The target is a DUF4783 domain-containing protein from unclassified Bacteroidota.

Target sequence: MPYINRNIQIITNKGILRIVVLMFFSTLLFNNNMQGQSINEIKTQCIKALQTNNIDNFVSTFSNPIEIALPEKENSYSKIQAQEVMRKFLKENKTKSFKVKQSGKSTGGSEFVIAILKTESNIEYQLYLLITNSDNKANLHLVEFELNDE

Starting minibinder sequence: SKLERYDRRAAEIMGGLFEPIGEAGDESEEEREERLEDARNNALAAETIHKQMISMVENDPELASSPRFRAIYETAKENLAFVRRVLAEVDS

Here is the predicted structure of the unmutated complex.
């Protein structure tokens, strides 16, 4: 039965080579052509969107799922549900002033932002954002609004 | 709870402090200054949040009575001491 073994070896060797070549080219294409927005770009977009009350630009940064904490509710949401929840909150809490207190790096190149957001109705929130890489693109993975009672 | 959210934030902030401080091979002066500034920012944020966590537990007997929250409290004290050493190093 040597031709059966020879055919198995030929198929296996060519199959392995094609798989290795495809994985190598996929890696090259992925590294060269699949570069989404960076963590810094998403961080900047989140800050600018909140500063300018651009709700669409803020919620477009959301990962799936995303962790949201608001004064009266806290949950892990799907991206779509999180966008609905956050649109409602931000329509009721438009920014009057915004100040970044600290920002920095976290594990795996993630970045955090701690800010104070004062609304047009003079409600003051402490804001915490965490931007991380998932599936080779940066997203907002966590956002918390907490009443700043001192 | 607020203490548990702060514990998660603290862990995220502390994660940025585990990069080596000291010798970096062919690090440029600009890269070194950026790395030190990043460490300072993380250490300042970590100092603030650990102080807040400690205060929460010390001011709330219900939190202090829980073994889980006491463990968070004791870790926060250790982390605060570490963070203050990082700040002293970065500021030297």
């Amino acid at each position: 039965m040597p031709y059966i073994n020879r055919n198995i070896q030929i198929i296996t060797n060519k199959g392995i080579l094609r798989i290795v070549v495809l994985m190598f080219f996929s890696t090259l294409l992925f590294n060269n052509n699949m570069q989404g927005q960076s963590i810094n770009e998403i961080k900047t977009q989140c800050i600018k969107a909140l500063q300018t009350n651009n709700i669409d630009n803020f919620v477009s940064t959301f990962s799936n799922p995303i962790e949201i904490a608001l004064p009266e509710k806290e949950n892990s949401y799907s991206k779509i549900q999180a966008q609905e929840v956050m649109r409602k909150f931000l329509k009721e809490n438009k920014t009057k002033s915004f100040k970044v207190k600290q920002s920095g790096k976290s594990t795996g190149g993630s970045e955090f932002v701690i800010a104070i957001l004062k609304t047009e109705s003079n409600i003051e929130y402490q804001l915490y954002l965490l931007i991380t890489n998932s599936d080779n693109k940066a997203n907002l993975h966590l956002v918390e609004f907490e009443l700043n009672d001192e | 709870s607020k203490l548990e959210r702060y514990d998660r934030r603290a862990a995220e902030i502390m994660g940025g402090l585990f990069e080596p401080i000291g010798e970096a091979g062919d690090e440029s002066e600009e890269e070194r200054e950026e790395r030190l500034e990043d460490a300072r920012n993380n250490a300042l944020a970590a100092e603030t949040i650990h102080k807040q966590m400690i205060s929460m537990v010390e001011n709330d007997p219900e939190l202090a009575s829980s073994p889980r929250f006491r463990a968070i409290y004791e870790t926060a004290k250790e982390n605060l001491a570490f963070v203050r050493r990082v700040l002293a190093e970065v500021d030297s």

All structures and binding effects here are computed estimates, untested by experiment.

The first step is A45G, in the binder's second helix, where alanine rests against the target's Q102 and F112. The substitution likely favors complex formation, and the variant becomes the parent sequence. Glycine only grazes Q102, F112 and I114, but the binder shifts. Its T48 gains a hydrogen bond to Q102, its E12 a backbone hydrogen bond to T107, and its R9 a contact with L142, while Y6 and R9 give up some polar contacts. Removing the methyl group may let the helix settle differently against the target's strands.

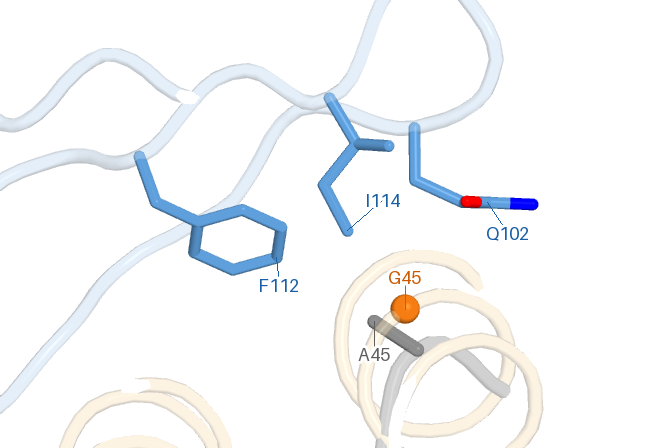
A45G beside target Q102, F112 and I114, with the old side chain gray, the new one orange and target residues blue. In every panel, a dashed line is a polar contact in that particular model; only those that persist from model to model count as bonds in the text.

Next comes T48Q, one turn along that helix, at the threonine now hydrogen-bonded to target Q102. The resulting binder is predicted to be much looser than the parent sequence, which is kept. Glutamine lies against I114 in a shifted pose, and the bond to Q102 is gone. A short hydroxyl-bearing side chain seems to fit this spacing better than a long, flexible amide.

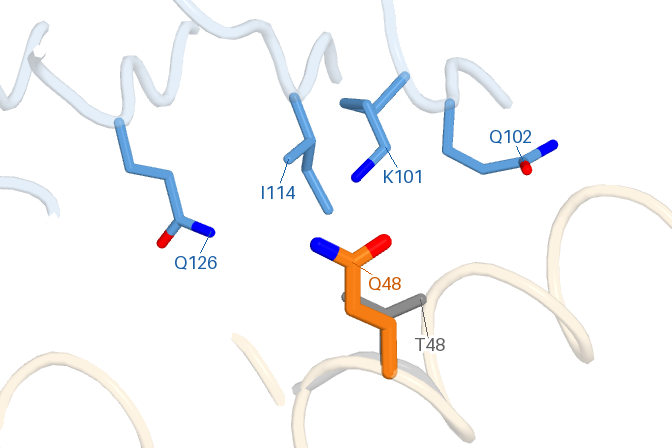
T48Q with target K101, Q102, I114 and Q126.

E12A, in the first helix, removes a carboxylate that hydrogen-bonds to target Y128, from a residue whose backbone pairs with T107. This variant is expected to bind more loosely and is set aside. The backbone pairing survives, but alanine cannot reach Y128, and binder R9 loses touch with L142. The glutamate side chain evidently adds something that the backbone cannot.

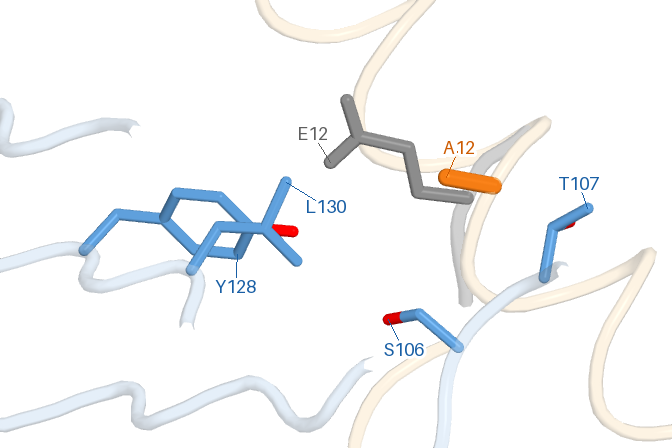
E12A with target S106, T107, Y128 and L130.

Y6R replaces a first-helix tyrosine that lies against target E146. With arginine in place, the modeled binder falls far short of the parent sequence. No reliable pose emerges, so there are no new contacts to interpret. A positive charge beside a glutamate looks attractive, but it may be a poor exchange for the flat, rigid ring.

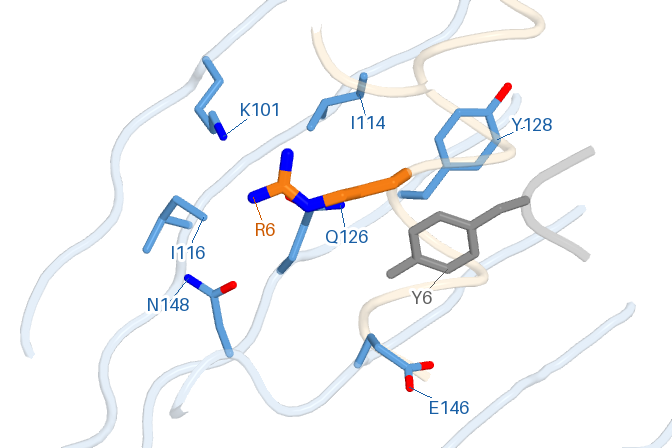
Y6R with nearby target residues, including Q126, Y128 and E146.

R9Y makes the opposite exchange one turn later, where the binder's arginine lies across Y128, L142 and E144 and forms a salt bridge with E144. Predicted affinity improves, and Y9 joins G45 in the parent sequence. Tyrosine covers the same three residues and replaces the salt bridge with a hydrogen bond. As the pose shifts, binder Y6 also engages E144, and R5 meets A69 while losing its salt bridge to E146. The ring probably suits the nonpolar surface of Y128 and L142, with its hydroxyl still serving the carboxylate.

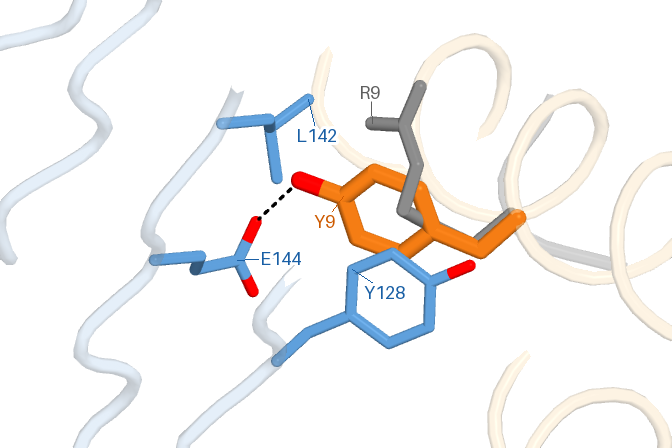
R9Y with target Y128, L142 and E144.

D38L alters a second-helix aspartate that at this stage has no lasting contact with the target. Judged against the parent sequence, it confers essentially no change in predicted binding and is not adopted. The pose moves, but leucine finds no steady partner either, which may explain why the lost charge matters so little.

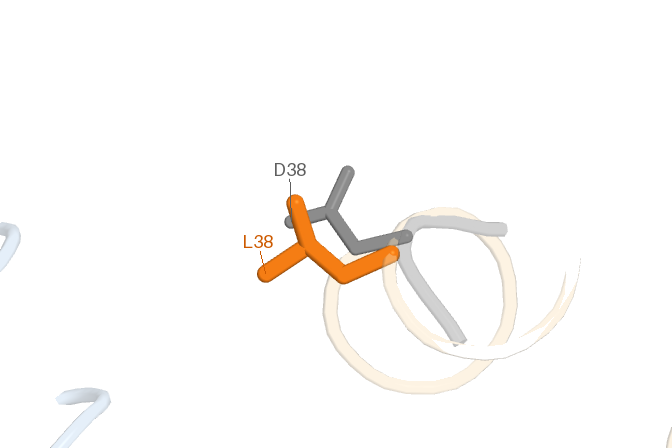
D38L, with no target residue near enough to be drawn.

Y9S exchanges the tyrosine spanning target Y128, L142 and E144 for a small side chain that retains a hydroxyl. It likely disfavors complex formation strongly, so Y9 stays. Serine touches only Y128, and in the shifted pose binder Y6 loses E144 and binder R8 loses its salt bridge to E67. Arginine and tyrosine both span this patch, so reach appears essential, with the ring the better fit.

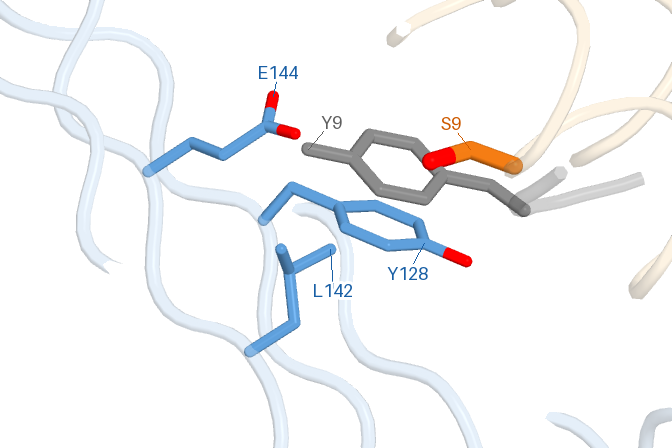
Y9S with target Y128, L142 and E144.

The next step evaluates Y6R in the current parent sequence, where Y6 both rests on and hydrogen-bonds to target E144. The result is a far looser binder in the prediction, and it is dropped. Again the modeling settles on no credible pose. Arginine is thus disfavored with either residue at position 9, suggesting that charge complementarity is not enough here.

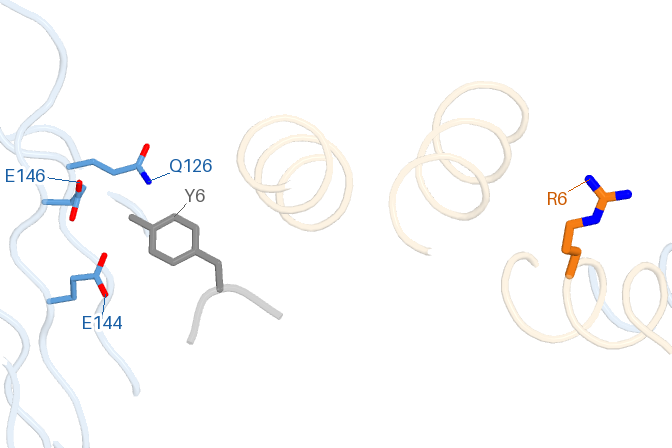
Y6R with target Q126, E144 and E146.

E12I puts a branched hydrocarbon where the binder's glutamate hydrogen-bonds to Y128 and leans on L130. The variant is modeled as binding more loosely and is not retained. Isoleucine keeps the L130 contact, and its backbone bonds to T107, but it offers Y128 no polar partner. The pose also shifts, loosening binder Y6 from E144. Nonpolar bulk apparently does not replace what glutamate provides.

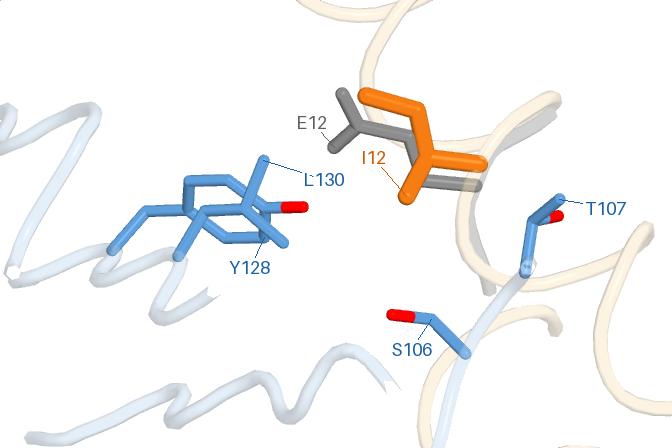
E12I with target S106, T107, Y128 and L130.

A24L enlarges a binder loop residue that has no regular contact with the target. With leucine in place, the binder appears to match the parent sequence in the model, and A24 is kept. Although the pose shifts, leucine forms no persistent contact, so its extra surface presumably goes unused.

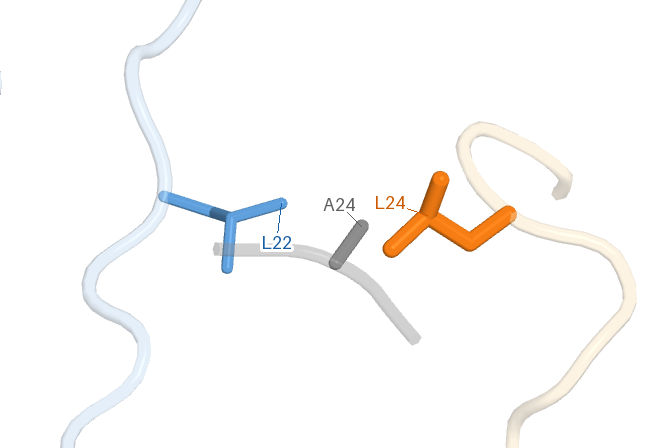
A24L with target L22.

Y6L substitutes an aliphatic side chain for the binder tyrosine that packs against and hydrogen-bonds to E144. Computed affinity is diminished, and the parent sequence stands. Leucine merely brushes E146, and binder E12 loses its contact with L130. Leucine costs less than arginine did, but neither offers tyrosine's combination of ring and hydroxyl, which seems to suit this acidic patch.

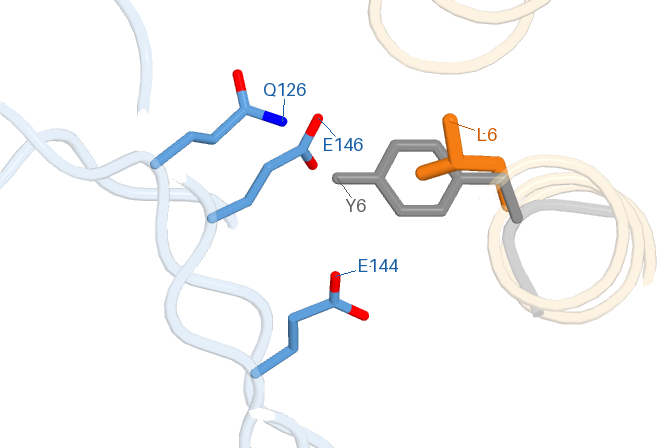
Y6L with target Q126, E144 and E146.

I13S places a small polar group at a first-helix position that sits against target F112. Relative to the parent sequence, it confers weaker predicted binding and is discarded. Serine still touches F112, but the binder shifts, bringing its N42 against G104 and breaking the bond between its E12 and Y128. Either the smaller size or a hydroxyl beside the phenyl ring could be responsible.

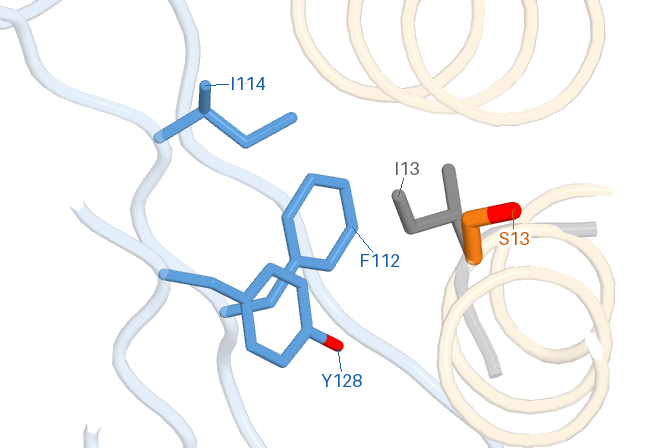
I13S with target F112, I114 and Y128.

R5D reverses the charge of a first-helix arginine that lies on target A69 and E74 and forms salt bridges with E74 and E144. It likely disfavors complex formation severely and is not carried forward. No dependable pose is found. The plausible cause is electrostatic: aspartate forfeits both salt bridges and brings a negative charge toward a cluster of glutamates.

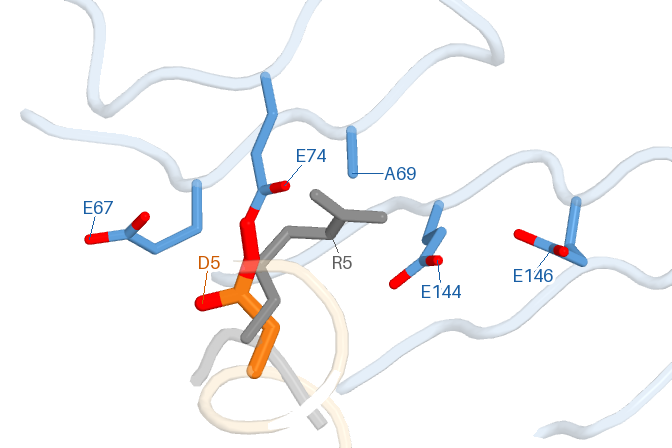
R5D with target E67, A69, E74, E144 and E146.

E12L returns to the binder glutamate that contacts Y128 and L130. The resulting binder is predicted to be looser than the parent sequence, so E12 remains. Leucine keeps only L130, while the shifted pose brings binder E19 onto T107. Alanine, isoleucine and leucine all fall short, which points to a preference for polarity here regardless of size.

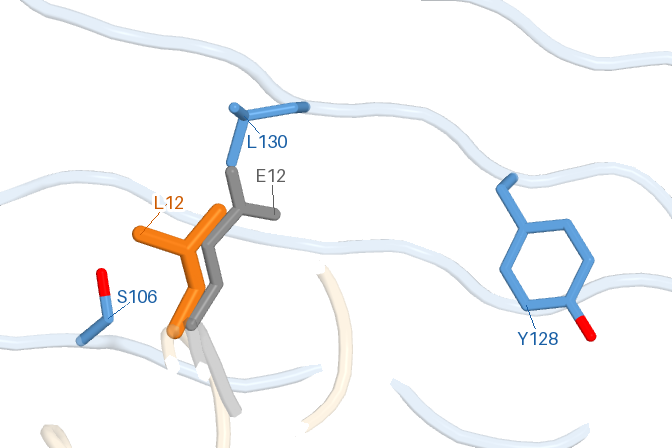
E12L with target S106, Y128 and L130.

I13A trims the isoleucine facing target F112 to a methyl group. This variant is expected to bind about as well as the parent sequence, which keeps I13. Alanine still contacts F112, and as the pose shifts, binder E12 trades its hydrogen bond to Y128 for one to S106. Since alanine is tolerated, the cost of serine probably reflects polarity more than size.

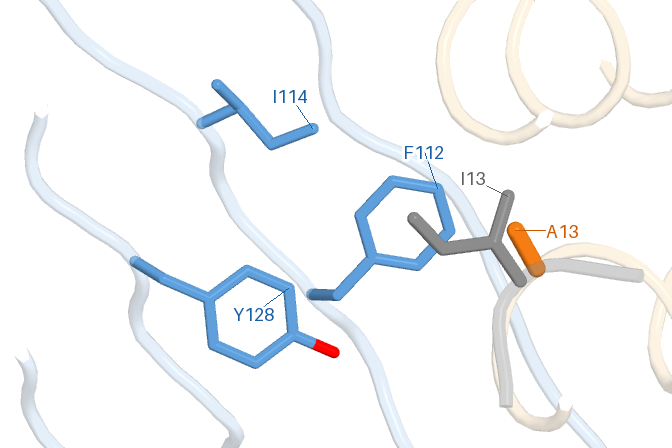
I13A with target F112, I114 and Y128.

N42T changes a second-helix asparagine that hydrogen-bonds to the backbone of target K105. With threonine in place, the binder is predicted to outbind the parent sequence, and the substitution is carried forward. The bond to K105 persists. Elsewhere on the binder, D38 meets K105, E19 meets T107 and R5 regains its salt bridge to E146, although E12 lets go of Y128 and L130. The shorter donor may seat the helix more snugly. The result also suggests that the bond to Y128 cannot by itself explain the preference for E12.

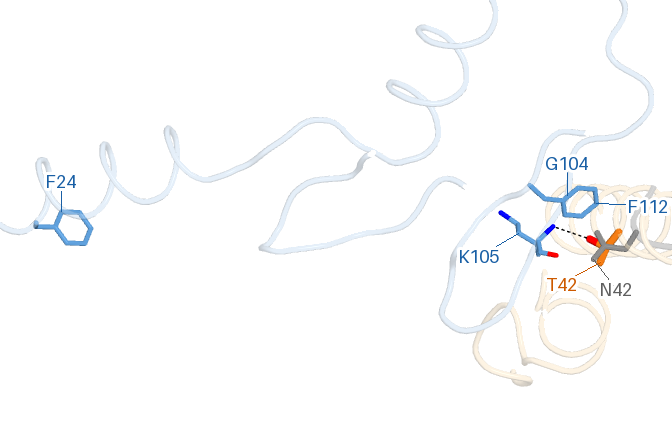
N42T with target F24, G104, K105 and F112.

D38L is then made in this parent sequence, where the binder's aspartate now rests against target K105. Predicted affinity stays about the same, and D38 is kept. Leucine touches both G104 and K105, while binder E12 loses a backbone hydrogen bond to T107. These changes may offset each other, or the position may simply contribute little.

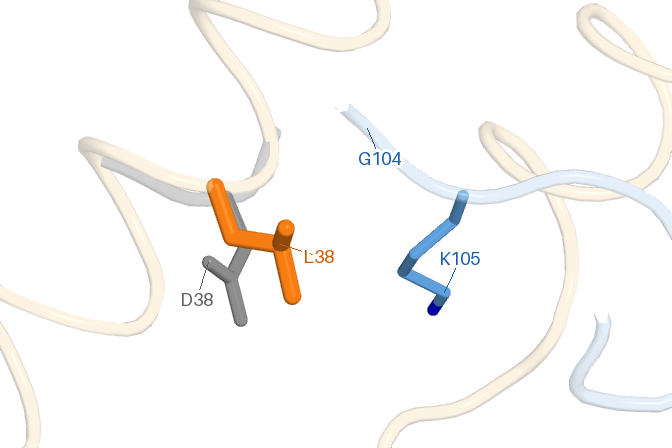
D38L with target G104 and K105.

The best design overall carries R9Y+N42T+A45G. It is predicted to bind far better than the starting design, with a confidently modeled interface.

Final sequence: SKLERYDRYAAEIMGGLFEPIGEAGDESEEEREERLEDARNTALGAETIHKQMISMVENDPELASSPRFRAIYETAKENLAFVRRVLAEVDS

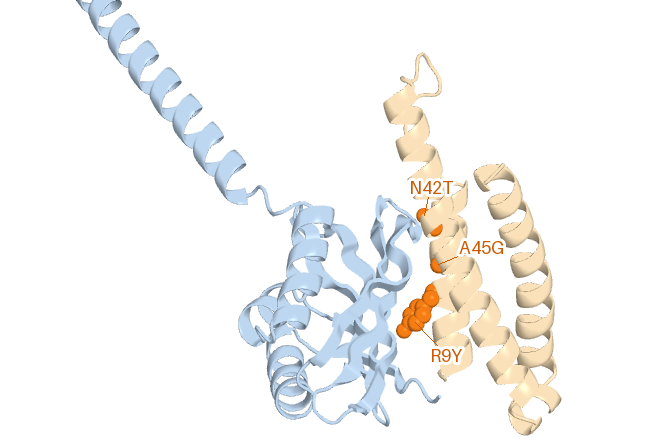
The final complex, with the target pale blue, the binder pale orange and side chains that differ from the start as orange spheres.

The predictions favor a binder whose first helix meets the target's acidic strands with both charge and aromatic surface. Binder R5 supplies a positive charge for target E74, E144 and E146, flanked by salt bridges from K2 to E146 and from R8 to E67, neither of which was varied. Tyrosine is preferred at positions 6 and 9, where both hydroxyls bond to E144 and Y9 also covers Y128 and L142. Position 12 does best as glutamate, its backbone paired with target T107, and position 13 needs a nonpolar side chain, large or small, against F112.

On the second helix the predictions favor compact residues: threonine at 42 for the backbone of target K105, glycine at 45, and threonine at 48 for Q102 and I114. Leucine at 24 or 38 brings no computed gain. The choices to avoid are a negative charge at 5, arginine or leucine at 6, serine at 9 or 13, hydrocarbon side chains at 12, and the longer glutamine at 48.